The target is the BH3063 protein of Halalkalibacterium halodurans.

Target sequence: MLVENGRMKCKTEEESDFYELLIQENLYPTLNYHVGSIPVHFALVPFKLALIERHSHMNEKRLMKRLKKRKWDVLFFSRERLATEHGRRLLVNDIYHILSQKPSFSLFETKKGLSH

Starting minibinder: NNYIMKEIKTLFEADGKDYIAIGDAYYGKDSIEVDSIYIEIYNASDDSGEEVSLEEFLELKADALAALREKANQ

Predicted complex (target, then binder):
């Protein structure tokens, strides 16, 4: 149900393909989330990980600092990484690297393994 | 393309309350653009700064941008 609603909020095919990959990984992102006034394209809310698309005129260092004050980590990505399966897979690998540093990921791995 | 970027901050008042507007000013040949704005509650005794809520940001954004544009023209 929430997965279907999230898919309908995807604006492009690239977003939809990535959203589906995240669902396959049991990461269930929230689309168009906000951390304070910071818009977040794909939010992994249980892990407080913000996936933010890079834009020109974006101050990444300041956004990261603002998110850290709210205990959020951030992963910046370019739109072109969503265009190919290889790019999407590399982005998922980056996500798992960040998540492996979090206490909540340990519990996630246990539940993922038991849900076979 | 030929912009110089500078982070700027300025105080502004709305509805009897003081705020800090923060943003990036891009200086072109004949133009100044201000982007990436956000707003903090001004508290003279607290240097950590607390960001306003999304609702407050949407209400104050126009005032914050106006204040930053004025600052950028100094």
């Amino acid at each position: 149900m929430l997965v279907e609603n999230g898919r309908m909020k995807c604006k492009t095919e690239e977003e939809s393909d990535f959203y589906e990959l995240l669902i396959q990984e049991n990461l269930y992102p929230t689309l168009n989330y906000h951390v304070g006034s910071i818009p977040v394209h794909f939010a992994l809310v249980p892990f407080k990980l913000a996936l933010i698309e890079r834009h020109s005129h974006m101050n990444e260092k300041r956004l990261m600092k603002r998110l850290k004050k709210r205990k959020w980590d951030v992963l910046f990505f370019s739109r072109e990484r969503l265009a190919t399966e290889h790019g999407r897979r590399l982005l998922v690998n980056d996500i798992y690297h960040i998540l492996s540093q979090k206490p909540s990921f340990s519990l996630f791995e246990t539940k993922k393994g038991l849900s076979h | 393309n030929n912009y110089i970027m500078k982070e700027i901050k300025t105080l502004f008042e709305a509805d009897g309350k003081d705020y800090i507007a923060i943003g990036d000013a891009y200086y072109g040949k004949d133009s100044i653009e201000v982007d990436s704005i956000y707003i903090e509650i001004y508290n003279a005794s607290d240097d950590s700064g607390e960001e306003v809520s999304l609702e407050e940001f949407l209400e104050l954004k126009a005032d914050a941008l106006a204040a930053l544009r004025e600052k950028a023209n100094q």

All structures and binding outcomes here are computed predictions, with no measurements behind them.

Do the binder swaps G23W/Y38V leave binding intact? G23 lies in the second strand and Y38 in a loop, and neither has known contacts, because the starting design cannot be placed reliably on the target. No, they impair predicted binding. The mutant cannot be placed either, so no contact explains the loss.

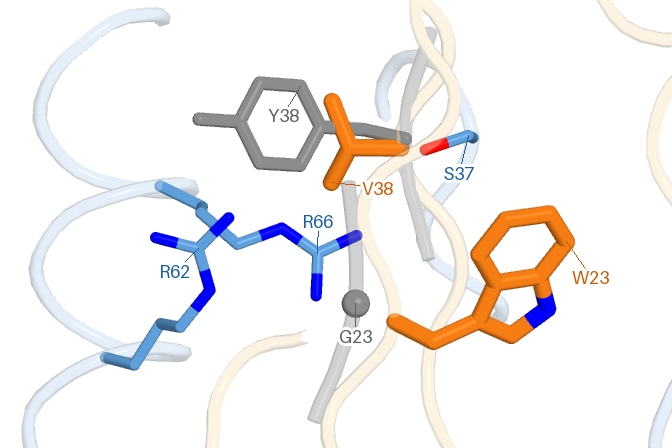
G23W/Y38V near target S37, R62 and R66, with old side chains gray, new ones orange and target residues blue. The close-ups each come from a single predicted structure, whose polar contacts are dashed; the text goes by what most predictions agree on, which may be fewer bonds.

Does G23W/S36Q, which pairs the same strand tryptophan with a longer polar loop residue, improve recognition of the target? No, predicted recognition worsens, and the pose stays uncertain. The bulky tryptophan may fit poorly where glycine stood, but it is never tested alone.

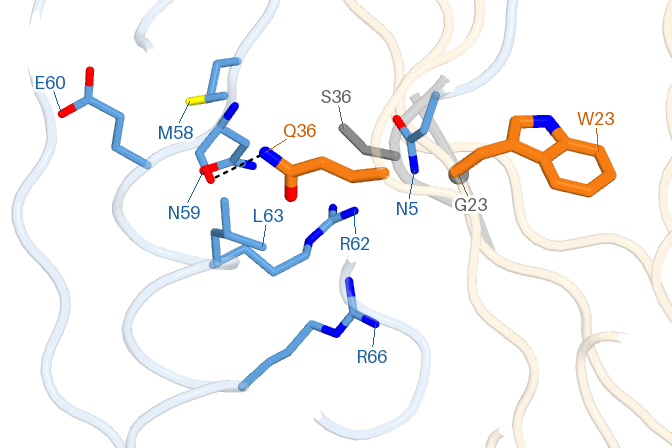
G23W/S36Q near target M58, N59, R62 and R66.

Does E33K/Y38W, reversing a charge in the binder's third strand and enlarging its loop ring, hurt or help? It hurts predicted binding. Again no dependable pose emerges to show why.

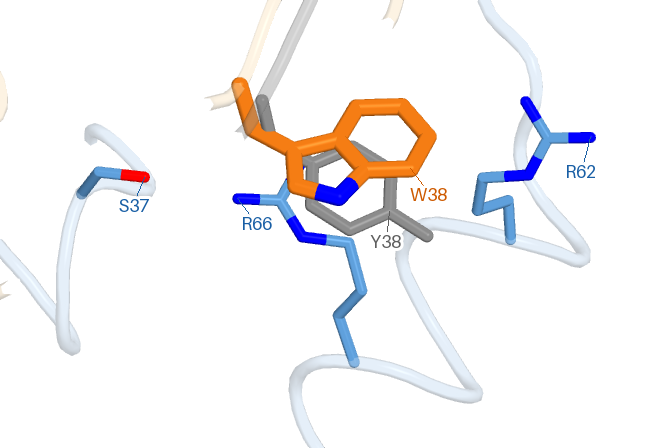
Y38W near target S37, R62 and R66.

What's the verdict on E33I/L54I, which removes that strand charge and moves a side-chain branch in the binder's first helix? Unfavorable: weaker predicted binding, still without a clear pose. Isoleucine suits helices less well than leucine, which may contribute.

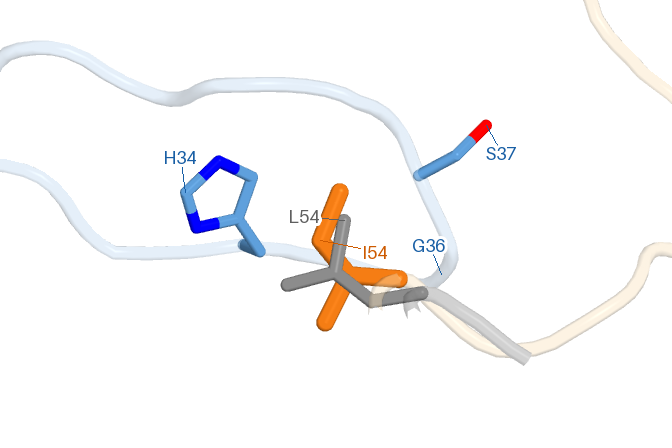
L54I near target H34, G36 and S37.

Is D24W/Y38E/L54S a help, a hindrance or neither? It trades a second-strand acid for a large ring, makes the loop more acidic and shrinks the helix leucine. A hindrance, by prediction. With no settled interface to inspect, the cause is unclear, and the starting sequence remains the working design.

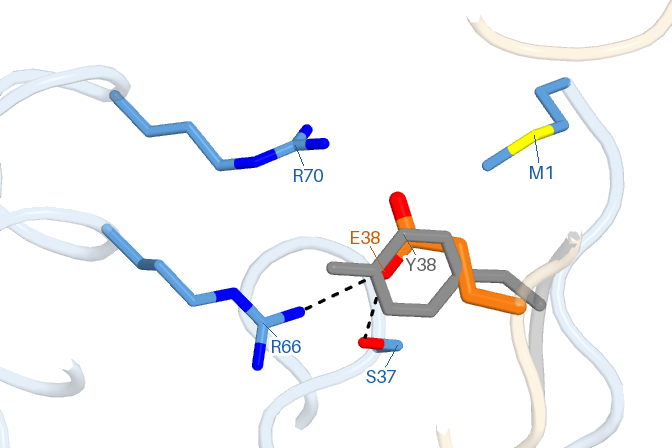
Y38E near target S37, R66 and R70.

What does Y38F/Y42H, removing the loop tyrosine's hydroxyl and putting histidine in the fourth strand, do to the strength of the complex? It is predicted to strengthen it, and this mutant becomes the working design.

A credible pose now appears. Binder F38 rests against target R62 and R66, while H42 makes no lasting contact. Arginine offers a flat head and a hydrocarbon stem, both good partners for a phenyl ring. F38 therefore looks like the more direct contributor, though the two swaps are not separated here.

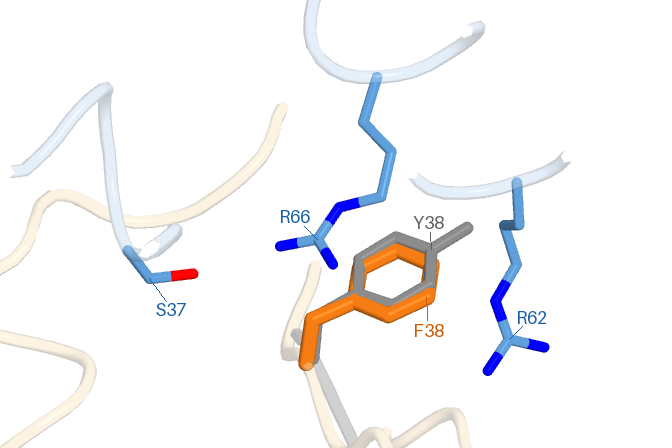
Y38F near target S37, R62 and R66.

Does E33R/F38Y/F57M leave binding intact? Binder E33 grazes target H57, F38 lies against the two arginines, and F57, in the helix, leans on target S37. No, predicted binding is badly impaired, and the pose becomes uncertain. Restoring the hydroxyl may undo the earlier gain, although the reversed charge and the lost helix ring could also matter.

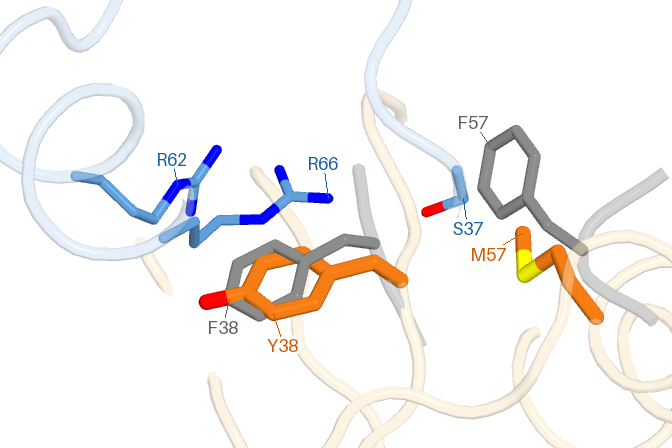
F38Y/F57M near target S37, R62 and R66.

Does E7L/I22R/Y26H improve recognition? In the binder's first strand, E7 forms a salt bridge with target R62. In the second, I22 brushes R62, while Y26 lies against target H57 and hydrogen-bonds to its backbone. No, predicted recognition worsens sharply, leaving no reliable pose. Removing an acid and adding a base near R62 probably brings repulsion, and histidine may be too short to keep tyrosine's bond.

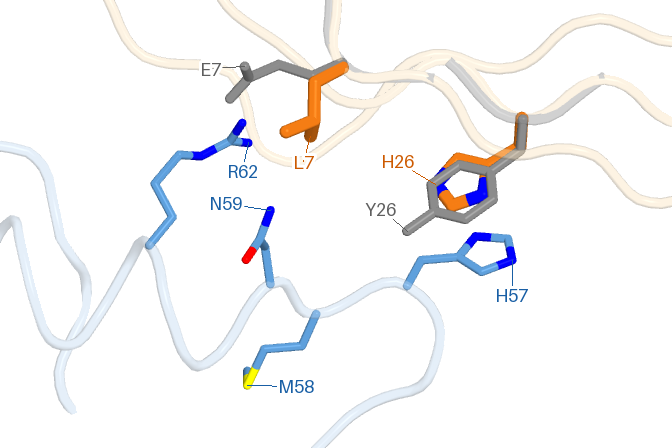
E7L/Y26H near target H57, M58, N59 and R62.

Does E7I/E51Q hurt or help, given that binder E7 pairs with target R62 and the loop residue E51 both touches and salt-bridges target R66? It hurts predicted binding, and the binder's placement is no longer clear. Glutamine keeps glutamate's shape and isoleucine is nonpolar, but neither offers the negative charge these arginines seem to favor.

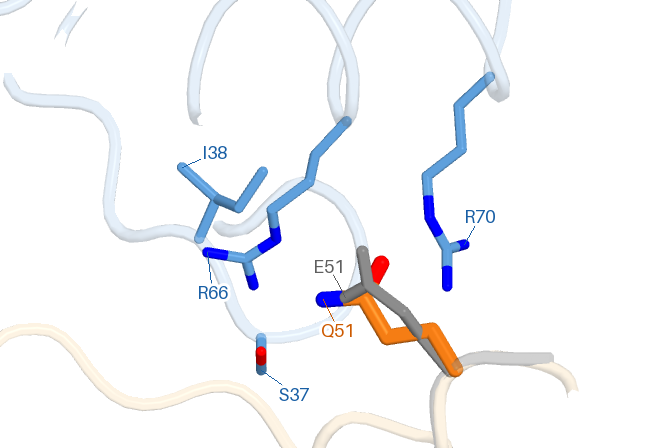
E51Q near target S37, I38, R66 and R70.

What's the verdict on the loop swaps Y3T/D35H/V52Y? Binder Y3 skims target H57, D35 sits against that same histidine, and V52 just reaches target R70. Strongly unfavorable: much weaker predicted binding, with no trustworthy pose. Changing two neighbors of H57 may spoil the fit there, or the new tyrosine may crowd its surroundings.

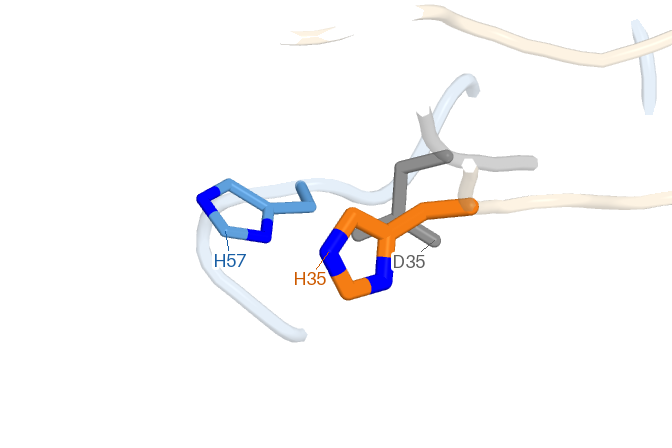
D35H near target H57.

Would you call E7W/D35Q/L54T a help, a hindrance or neither? These binder positions supply a salt bridge to target R62 and packing against target H57 and H34, respectively. A large predicted hindrance, and the pose is lost. Disturbing three separate contacts at once is a plausible cause, with no single swap to blame.

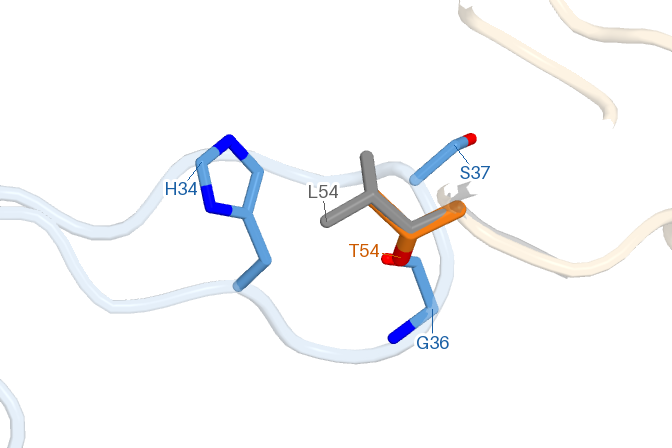
L54T near target H34, G36 and S37.

What does S36Y/L54H do to the strength of the complex? Binder S36 hydrogen-bonds to the backbone of target H57 and uses its own backbone to bond with target R62, while L54 meets target H34. It weakens the modelled complex, leaving its arrangement in doubt. Tyrosine may be too large for serine's place, and histidine may be a poor substitute for leucine's nonpolar surface.

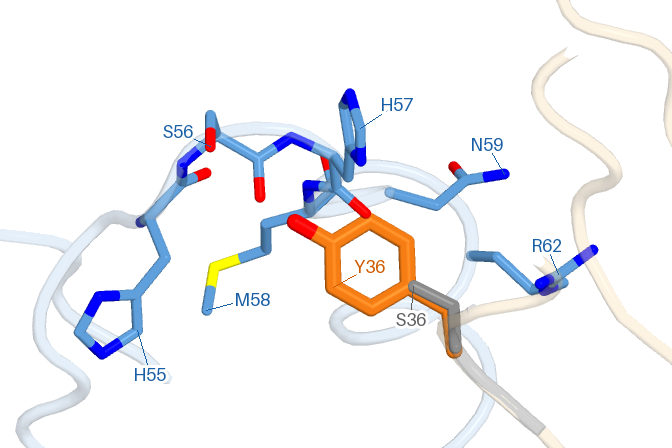
S36Y near target H55, H57, M58 and R62.

Does binding survive I22V/F38L/E51A intact? Binder I22 lightly touches target R62, F38 covers R62 and R66, and E51 pairs with R66. No, predicted binding falls steeply, and no firm pose remains. Leucine is hydrophobic but lacks a flat aromatic face, and alanine cannot form a salt bridge, so the hold on R66 probably suffers twice.

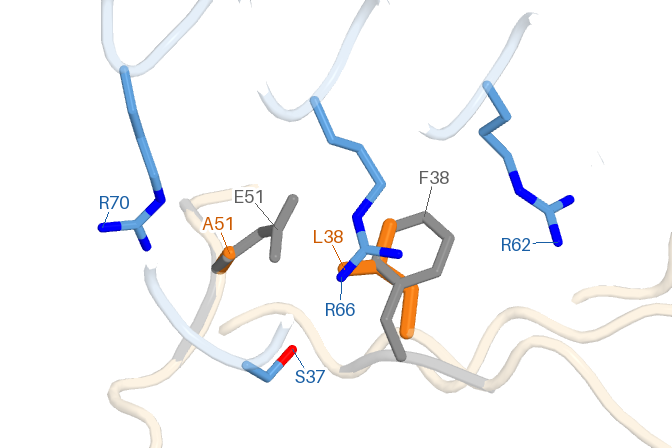
F38L/E51A near target S37, R62, R66 and R70.

Does F38D/G49W confer better recognition? It replaces the binder's ring beside the target arginines with an acid, and enlarges a loop glycine that only grazes target K69. No, predicted recognition is far worse, without a definite pose. Charge alone may not replace the ring's packing, though tryptophan could also strain a loop that relies on glycine's flexibility.

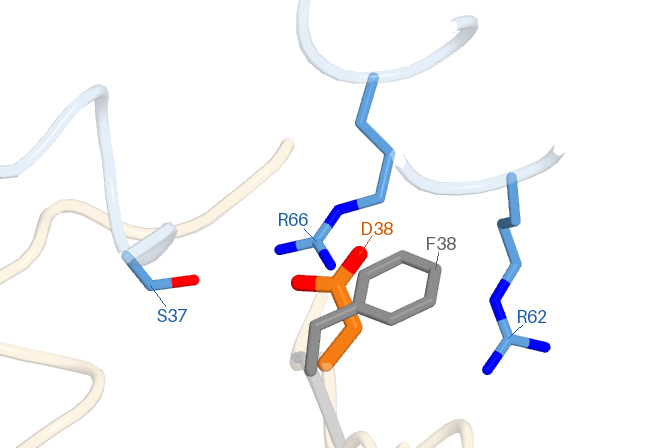
F38D near target S37, R62 and R66.

Does L11I/I32T/I37E hurt or help? Binder L11 is in the first strand, I32 in the third and I37 in the loop beside F38, and none holds a steady contact with the target. It helps predicted binding greatly, and all three swaps join the working design.

I11 and T32 still make no lasting contact, but E37 lies against target P39 and hydrogen-bonds to target H55. The pose also shifts. Binder M5 now meets target N59, and Y26 bonds to the backbone of target M58 and N59, while D35 gives up its packing and S36 both its hydrogen bonds. Glutamate's long stem and polar tip plausibly anchor this arrangement, although indirect effects of the strand swaps cannot be excluded.

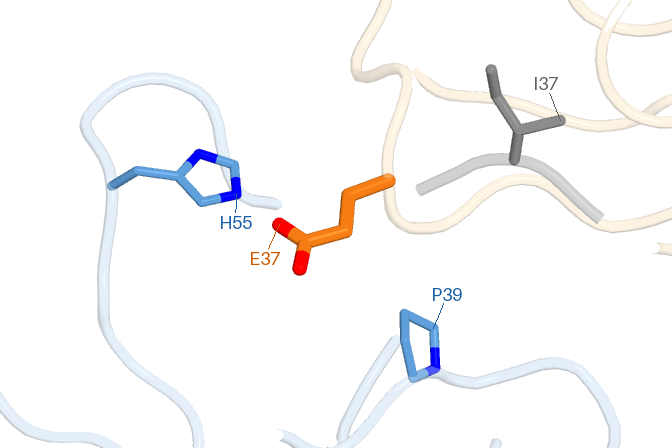
I37E near target P39 and H55.

What's the verdict on M5I/E37M/I39F? Binder M5, in the first strand, rests on target N59, E37 engages target P39 and H55, and the loop residue I39 brushes target S37 and R66. Very unfavorable: much weaker predicted binding.

M37 keeps the P39 contact but loses the bond to H55, I5 has no steady partner, and F39 still only brushes the same residues. Binder F38 loses its backbone hydrogen bonds to target R62 and R66, although E7 regains a salt bridge with R62. The likely lesson is that extra hydrophobic bulk here cannot repay lost polar bonds.

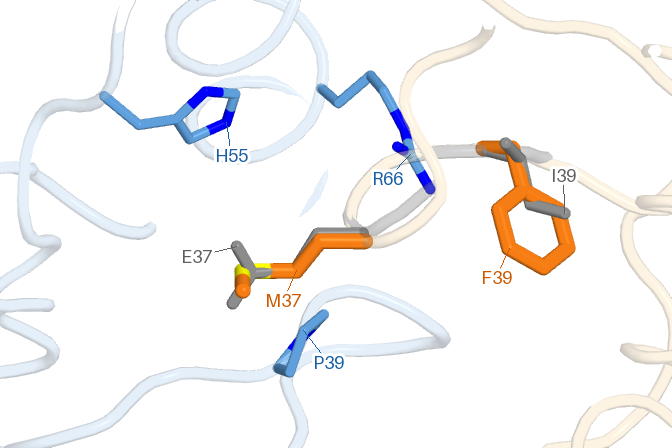
E37M/I39F near target P39, H55 and R66.

The best design overall carries L11I/I32T/I37E/Y38F/Y42H. Its interface is confidently modelled, and it is predicted to bind far better than the start.

Final sequence: NNYIMKEIKTIFEADGKDYIAIGDAYYGKDSTEVDSEFIEIHNASDDSGEEVSLEEFLELKADALAALREKANQ

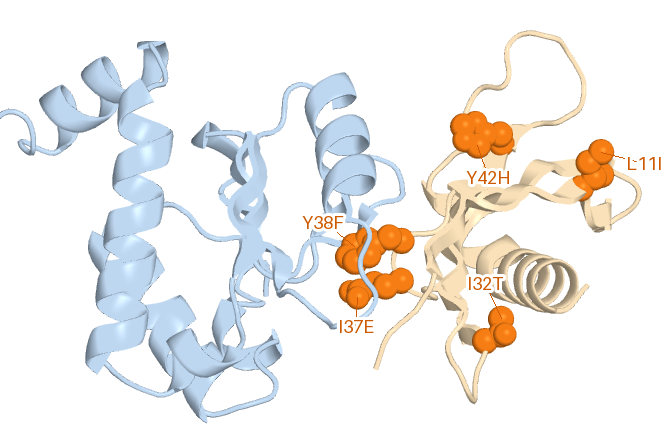
The final complex, with the target pale blue, the binder pale orange and side chains changed from the start as orange spheres.

The predictions favor a binder with phenylalanine at 38, nestled against target I38, P39, M58 and L63 while its backbone bonds to R62 and R66. Beside it they favor glutamate at 37, reaching target P39 and H55. Binder acids meet the target's arginines: D24 pairs with R62, E40 with R62 and R66, and E51 with R66 and R70. Binder Y3, M5, D24, Y26 and E33 hold the target loop from H57 to N59 through packing and hydrogen bonds, and the nonpolar L54 and F57 cover target H34 and S37.

The predictions argue against removing acids or adding bases near the arginines, replacing F38 or L54, and trading the polar tip at 37 for a hydrophobic one. Because every mutant combines swaps, these preferences are better supported as a pattern than at any single position.